The target was an Asp23/Gls24 family envelope stress response protein from Pseudokineococcus, possibly just one domain of it, and the binder was a nanobody.

Target: MTAAPAGEPRPGTAPVREAPVEEPTDADRVRAAVLAAPGVVDLHGGPLGEVGTYLPGRRVAGVRLGDGSRPTEVHVVASTAAPLAQTAAAVHAALAPLAALTGPVHVVVGDVAPPGGSVG

Starting nanobody: QVQLQESGGGLVQAGGSLRLSCVASGRTISDMATVWFRQAPGKERKFVAAIVGDRTRIAESVKGRFTISRDNAKNTVHLQMNSLKPEDTAVYYCHSLDFGTARLYWGKGTQVTVSS

This is the structural model for those sequences.
């Protein structure tokens, strides 16, 4: 079972579902915001693939949600077309609507790539 | 085309209250995350408050005086500002992230002026 059938909380019930419907998690929301930031090519899962949020049957690479005792970390592949500081600022700006979810945010640039490229 | 429109700013005396509104058109505000920033003349833009789902965060400098809420029926996010001080004088902006499209939307801002 991936996401619970009642991914958004509902008091007192979980509906019976004939096929699983996966709802966006907090990690999915953070991923969406990071990808909206100018200068980001992709999320970066760390040199060994160790950075991410583990979910039933999948991972959200490059996102480590904070828990009140530590900041939320996002790891990105940054475009070579912009200064890294500018890209980091754009990621912070894109995540600001999610501040209630993330708390403080640390941005890590794990790699760089040309615009529209990917890092192998 | 999604647009965000701020309203509710104006001139108010210290100790007074204002209620700012950020109205979305073209998208459902409940499917978005929304943040209020403010920017005083010559200063950097500063975080004020954010709402995503039923969770909110308020900047420490205004905690206890400002609250943020969402009215889904009117497709609006509100910033209630109480016990206003002259240091709250700024242009207030709403920005929203649409999760479905991973796009950011901006309002044009509304001026708040608090006189002593």
């Amino acid at each position: 079972m991936t996401a619970a059938p009642a991914g958004e909380p509902r008091p007192g019930t979980a509906p019976v579902r004939e096929a699983p419907v996966e709802e966006p998690t907090d990690a999915d929301r953070v991923r969406a915001a990071v990808l909206a930031a100018p200068g980001v090519v992709d999320l970066h899962g760390g040199p060994l693939g160790e950075v991410g949020t583990y979910l039933p049957g999948r991972r959200v690479a490059g996102v480590r949600l904070g828990d009140g005792s530590r900041p939320t970390e996002v790891h990105v592949v940054a475009s070579t077309a912009a200064p890294l500081a500018q890209t980091a600022a754009a990621v912070h700006a894109a995540l600001a609507p999610l501040a209630a979810l993330t708390g403080p945010v640390h941005v890590v640039v794990g790699d760089v790539a040309p615009p529209g490229g990917s890092v192998g | 085309q999604v647009q965000l429109q701020e309203s509710g700013g104006g001139l108010v005396q210290a100790g007074g209250s204002l209620r700012l509104s950020c109205v979305a058109s073209g998208r459902t505000i409940s499917d978005m995350a929304t943040v209020w920033f403010r920017q005083a003349p010559g200063k950097e833009r500063k975080f004020v408050a954010a709402i995503v789902g039923d969770r909110t965060r308020i900047a420490e400098s205004v905690k206890g005086r400002f609250t943020i809420s969402r009215d889904n029926a009117k497709n609006t996010v509100h910033l209630q500002m109480n016990s206003l001080k002259p240091e709250d004088t700024a242009v207030y902006y709403c920005h929203s992230l649409d999760f479905g499209t991973a796009r950011l939307y901006w309002g044009k801002g509304t001026q708040v002026t608090v006189s002593s």

The site was largely nonpolar, taking in the target's helical D26, R29, A32, A33, A36, A94, A96, A99, A100 and L101 and its loop residues P97, L98, G103 and P104. Numbering runs sequentially along each chain, not by an antibody scheme, and changes are always to the binder. Every structure and outcome here is a computed prediction, untested at the bench.

## Variant 1

The predicted affinity with T28→S, L97→F and L104→F fell far below that of the starting design. In CDR3, L97 had rested against the target's A33, P97 and L98, and L104 against its A94, while T28 had no stable contact. The variant could not be placed reliably, leaving the cause unclear.

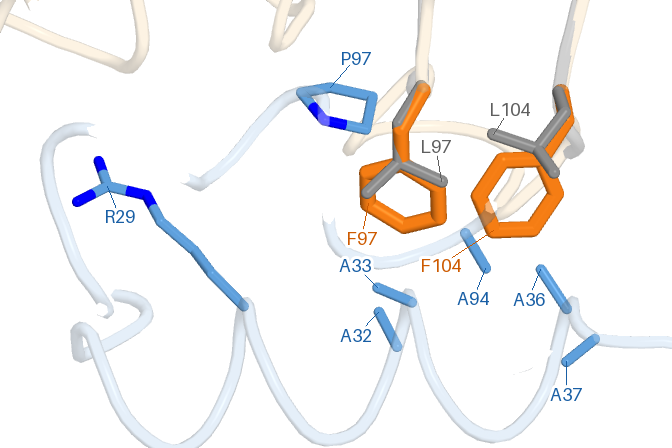
L97→F and L104→F overlaid on the earlier pose near target A33, A94 and P97, with old side chains gray, new ones orange and target residues blue. Only one of the repeated predictions is pictured each time, with dashes for its possible hydrogen bonds; the text counts only contacts that most of the models share.

## Variant 2

The T34→G, L97→I variant was expected to bind much more weakly than the running best, still the start. T34 in CDR1 had only grazed target P97. No dependable pose emerged, but glycine may have loosened the backbone, or branched isoleucine may have fitted the leucine's spot poorly.

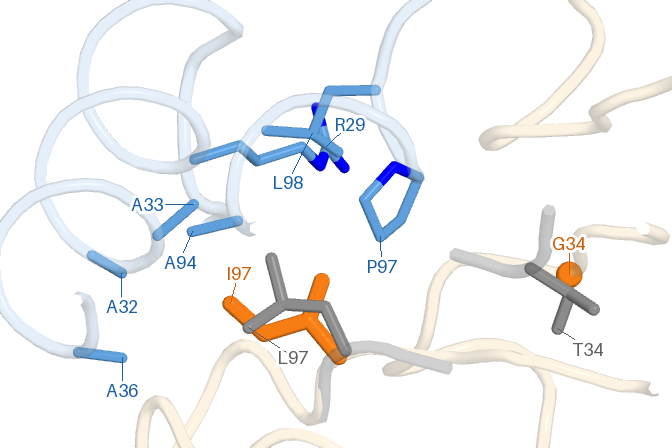
L97→I and T34→G near target A33, P97 and L98.

## Variant 3

Combining V52→A, L97→F and F99→L sharply impaired modelled binding, and the pose was uncertain. V52 in CDR2 and F99 in CDR3 had both touched target L98, so shrinking them together may have left it poorly covered.

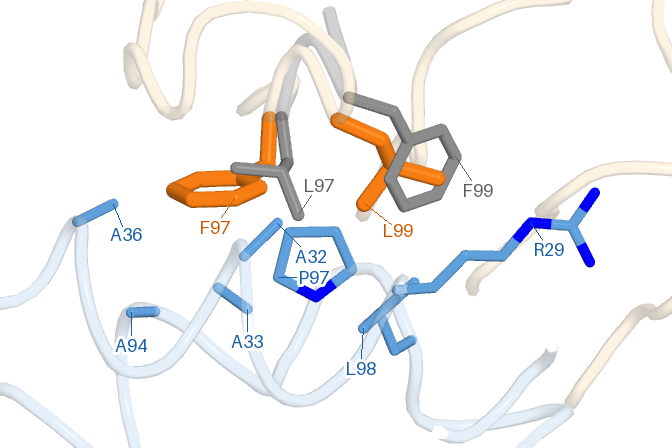
L97→F and F99→L overlaid on the earlier pose near target R29, P97 and L98.

## Variant 4

With R103→T and L104→F, computed affinity trailed the running best by a wide margin. R103 had made no lasting contact, and L104 had lain against target A94. Without a trustworthy pose, neither change could be singled out.

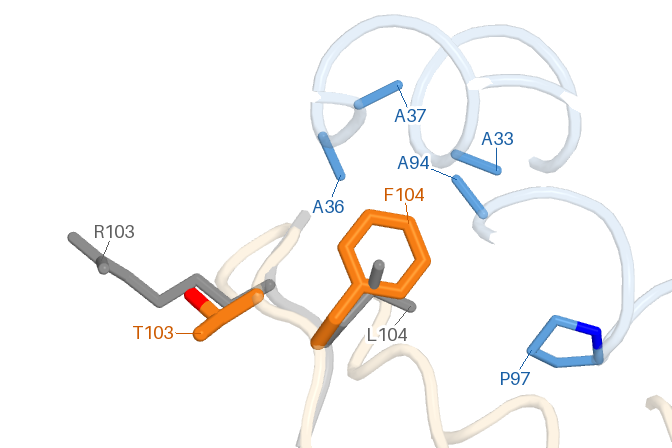
L104→F and R103→T overlaid on the earlier pose near target A36 and A94.

## Variant 5

The R55→K, F99→L variant was predicted to bind more strongly than the running best, and both changes were carried forward. In CDR2, lysine kept the arginine's salt bridge to target D26 and its contact with L101, as suits a positive charge on a greasy stem. L99 still met target R29 but no longer L98.

Binder R57 gained target G103, while binder A33 and V52 lost L98 and A50 eased off P97. These contacts did not readily explain the gain.

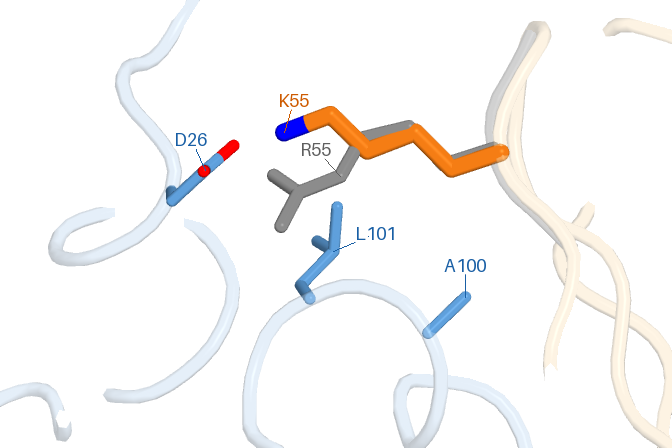
R55→K beside target D26, A100 and L101.

## Variant 6

Together, T34→I, R57→Y and L99→F greatly weakened predicted binding, with no clear placement. R57 in CDR2 had stretched along target A99, A100 and G103, where a rigid ring might fit less well. T34 had brushed target P97, and L99 had touched R29.

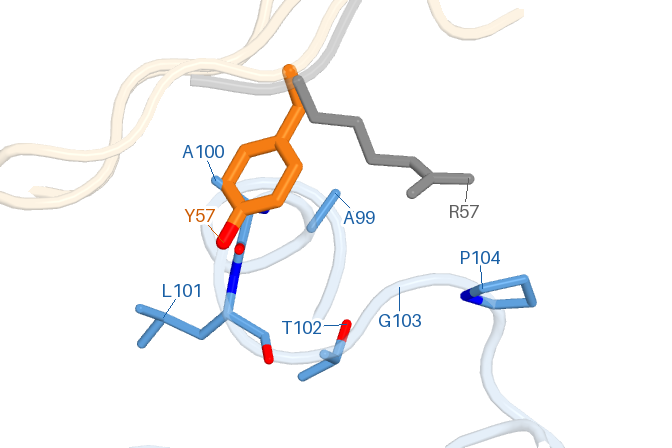
R57→Y overlaid on the earlier pose near target A99, A100 and G103.

## Variant 7

The affinity computed for T34→G, L99→I and L104→I lay far below that of the running best. L99 had contacted target R29, while L104 now only skimmed A93, A94 and P97. The pose was unresolved, so any harm from glycine or from branching near the backbone remained conjecture.

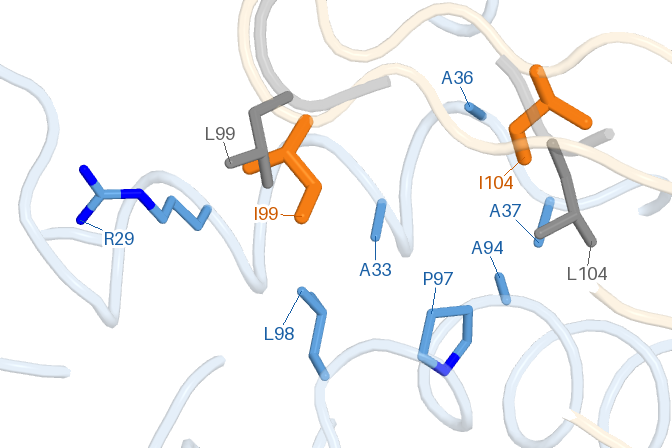
L104→I and L99→I near target R29, A94 and P97.

## Variant 8

The L97→F, L99→F, L104→F variant was expected to bind more tightly than the running best, and it took over, retaining K55. F97 kept target A33 and P97, gave up L98 and added A32 and A36. F99 regained L98 alongside R29, and F104 settled against A36 and A94. Binder A33 recovered target L98, H95 gained P97, and A102 lost A32.

Alanines leave a helix face open, and broad rings plausibly covered it better than leucines, though no single change was isolated. Variant 1 had the same three phenylalanines but with S28 and R55, so context evidently mattered.

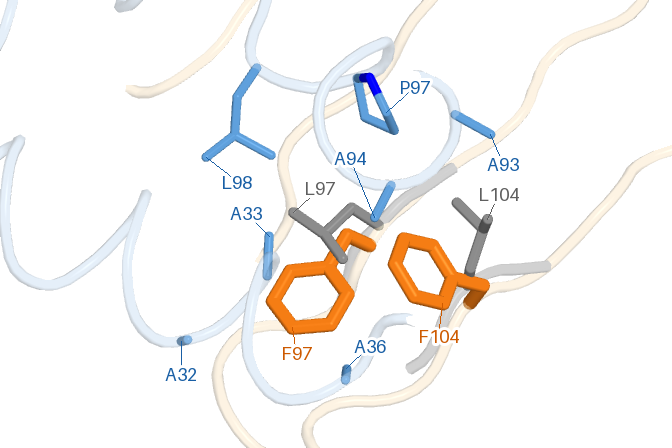
L97→F and L104→F against target A32, A33, A36, A94 and P97.

## Variant 9

Pairing V35→Y with F97→E cut modelled binding drastically and left the pose in doubt. V35 in CDR1 had sat against target A96 and P97, perhaps with no room for tyrosine. Glutamate would have put a charge on the nonpolar patch under F97.

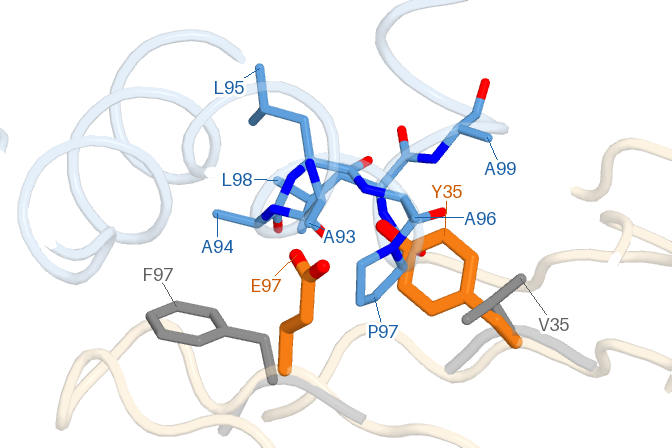
F97→E and V35→Y overlaid on the earlier pose near target A94, A96 and P97.

## Variant 10

With V52→A, K55→R and F99→L, predicted affinity fell well short of the running best, and no firm pose was found. V52 and K55 had shared target L101, and F99 had spanned R29 and L98. Arginine had bridged to D26 before and L99 had appeared in a successful variant, making V52→A a suspect, though an unproven one.

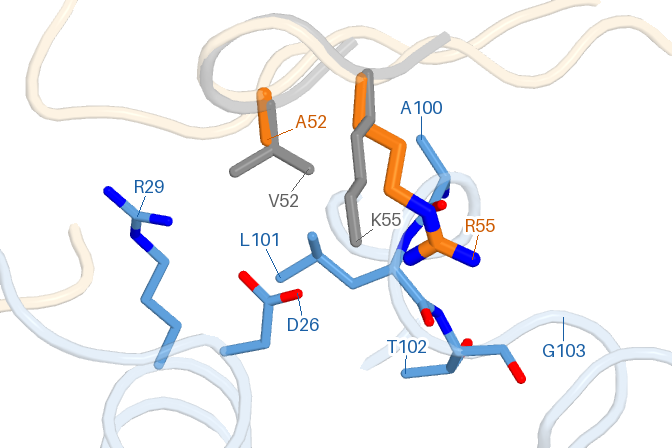
K55→R and V52→A overlaid on the earlier pose near target D26 and L101.

## Variant 11

The T34→I, T56→R, F97→L variant was predicted to bind far more weakly than the running best. The threonines had only brushed target P97 and A100, respectively. Leucine may have surrendered the ring's reach to A32 and A36, but the pose was too uncertain to tell.

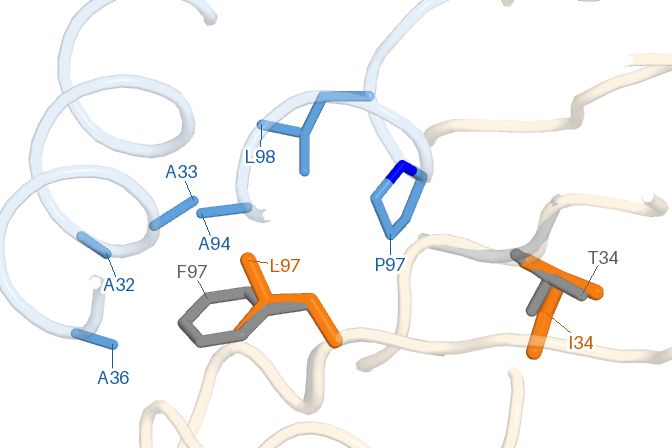
F97→L and T34→I overlaid on the earlier pose near target A32, A36 and P97.

## Variant 12

Introducing A33→F, A50→L and R57→M severely impaired computed binding, and the nanobody docked differently. Binder position 33 moved from target P97 and L98 to A36, A37 and A94. Position 50 left its light touch around A96 to A100 for P38 and A90, and position 57 traded A99 and A100 for Q86, A89 and A90. Enlarging the two alanines probably crowded the original fit.

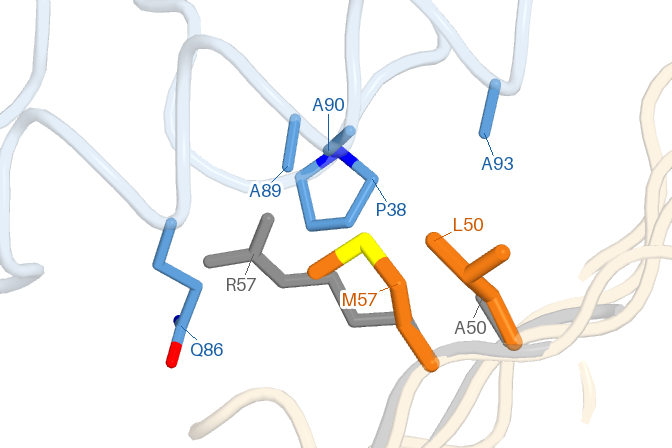
R57→M and A50→L near target P38, Q86, A89 and A90, with the old binder overlaid on the new pose.

## Variant 13

The modelled affinity with T34→I, A50→M and F99→I lagged far behind the running best, with no credible pose. T34 and A50 had both lain just within reach of target P97, so extra bulk may have intruded. Isoleucine also removed the ring that had met R29 and L98.

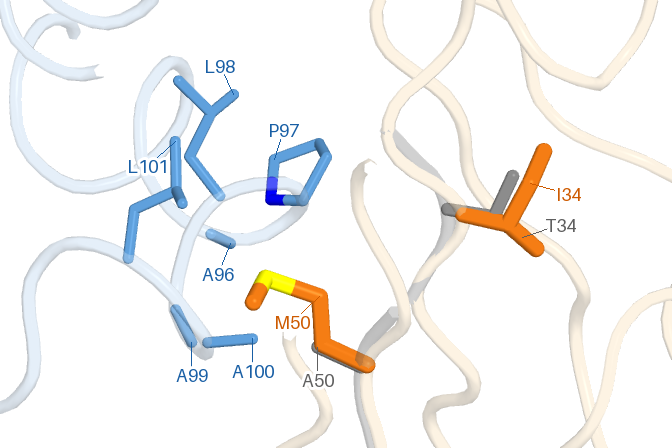
A50→M and T34→I overlaid on the earlier pose near target A96, P97 and A99.

## Variant 14

The A33→V, V52→L, F104→T variant was expected to bind much less well than the running best and could not be positioned with confidence. Binder A33 had met target P97 and L98, and V52 had met L101. Both grew, while small, polar threonine probably could not cover A36 and A94 as F104 had.

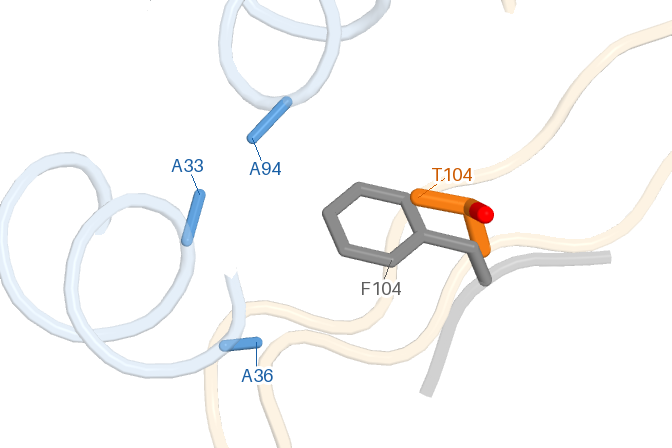
F104→T overlaid on the earlier pose near target A33, A36 and A94.

## Variant 15

Making V35→L and F97→I lowered predicted binding steeply. Both original residues had touched target P97, and keeping them hydrophobic was not enough. Shape presumably mattered too, though no reliable pose showed how.

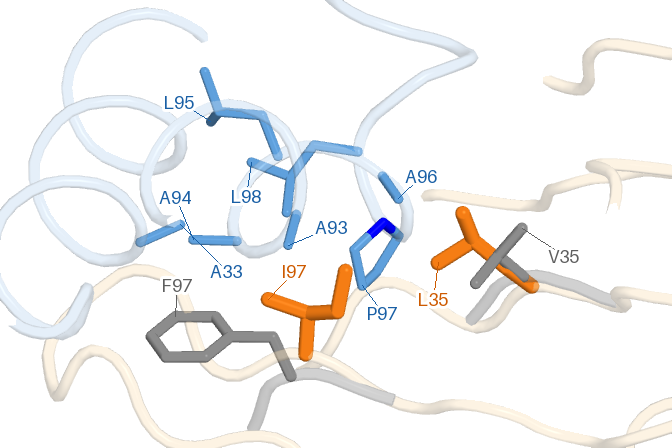
F97→I and V35→L overlaid on the earlier pose near target A33, A96 and P97.

## Variant 16

With T56→M, S96→M and F99→L, computed affinity dropped far below the running best, and the pose was ambiguous. T56 and S96 had made glancing contact with target A100 and P97, respectively, and may have lacked space for methionine. Leucine at 99 had previously missed target L98.

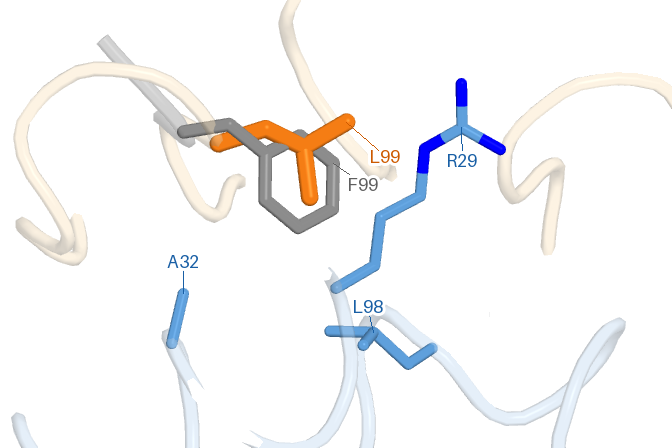
F99→L overlaid on the earlier pose near target R29, A32 and L98.

## What the predictions favored

The best design was variant 8, which differed from the start by R55→K, L97→F and L104→F. It was predicted to bind far better than the start, with a confidently modelled interface.

Final nanobody: QVQLQESGGGLVQAGGSLRLSCVASGRTISDMATVWFRQAPGKERKFVAAIVGDKTRIAESVKGRFTISRDNAKNTVHLQMNSLKPEDTAVYYCHSFDFGTARFYWGKGTQVTVSS

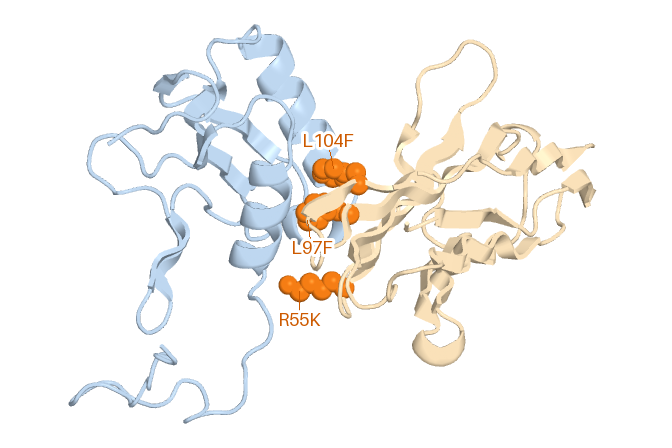
The final complex, with the target pale blue, the binder pale orange and side chains that differ from the start as orange spheres.

The predictions favored aromatic coverage from CDR3: F97 over target A32, A33, A36 and P97, F99 over R29 and L98, and F104 over A36 and A94. Target P97 was also surrounded by binder A33, V35 and H95. Alongside, K55 supplied a positive charge for target D26 and shared L101 with V52, R57 laid its long chain over A99 and A100, and framework F47 met A99.

The predictions argued against extra bulk at binder positions 33, 35 and 50, replacing T34 or V52, and charged, polar or backbone-branched replacements for the CDR3 rings. Because every variant combined changes, these are cautions rather than verdicts on single residues.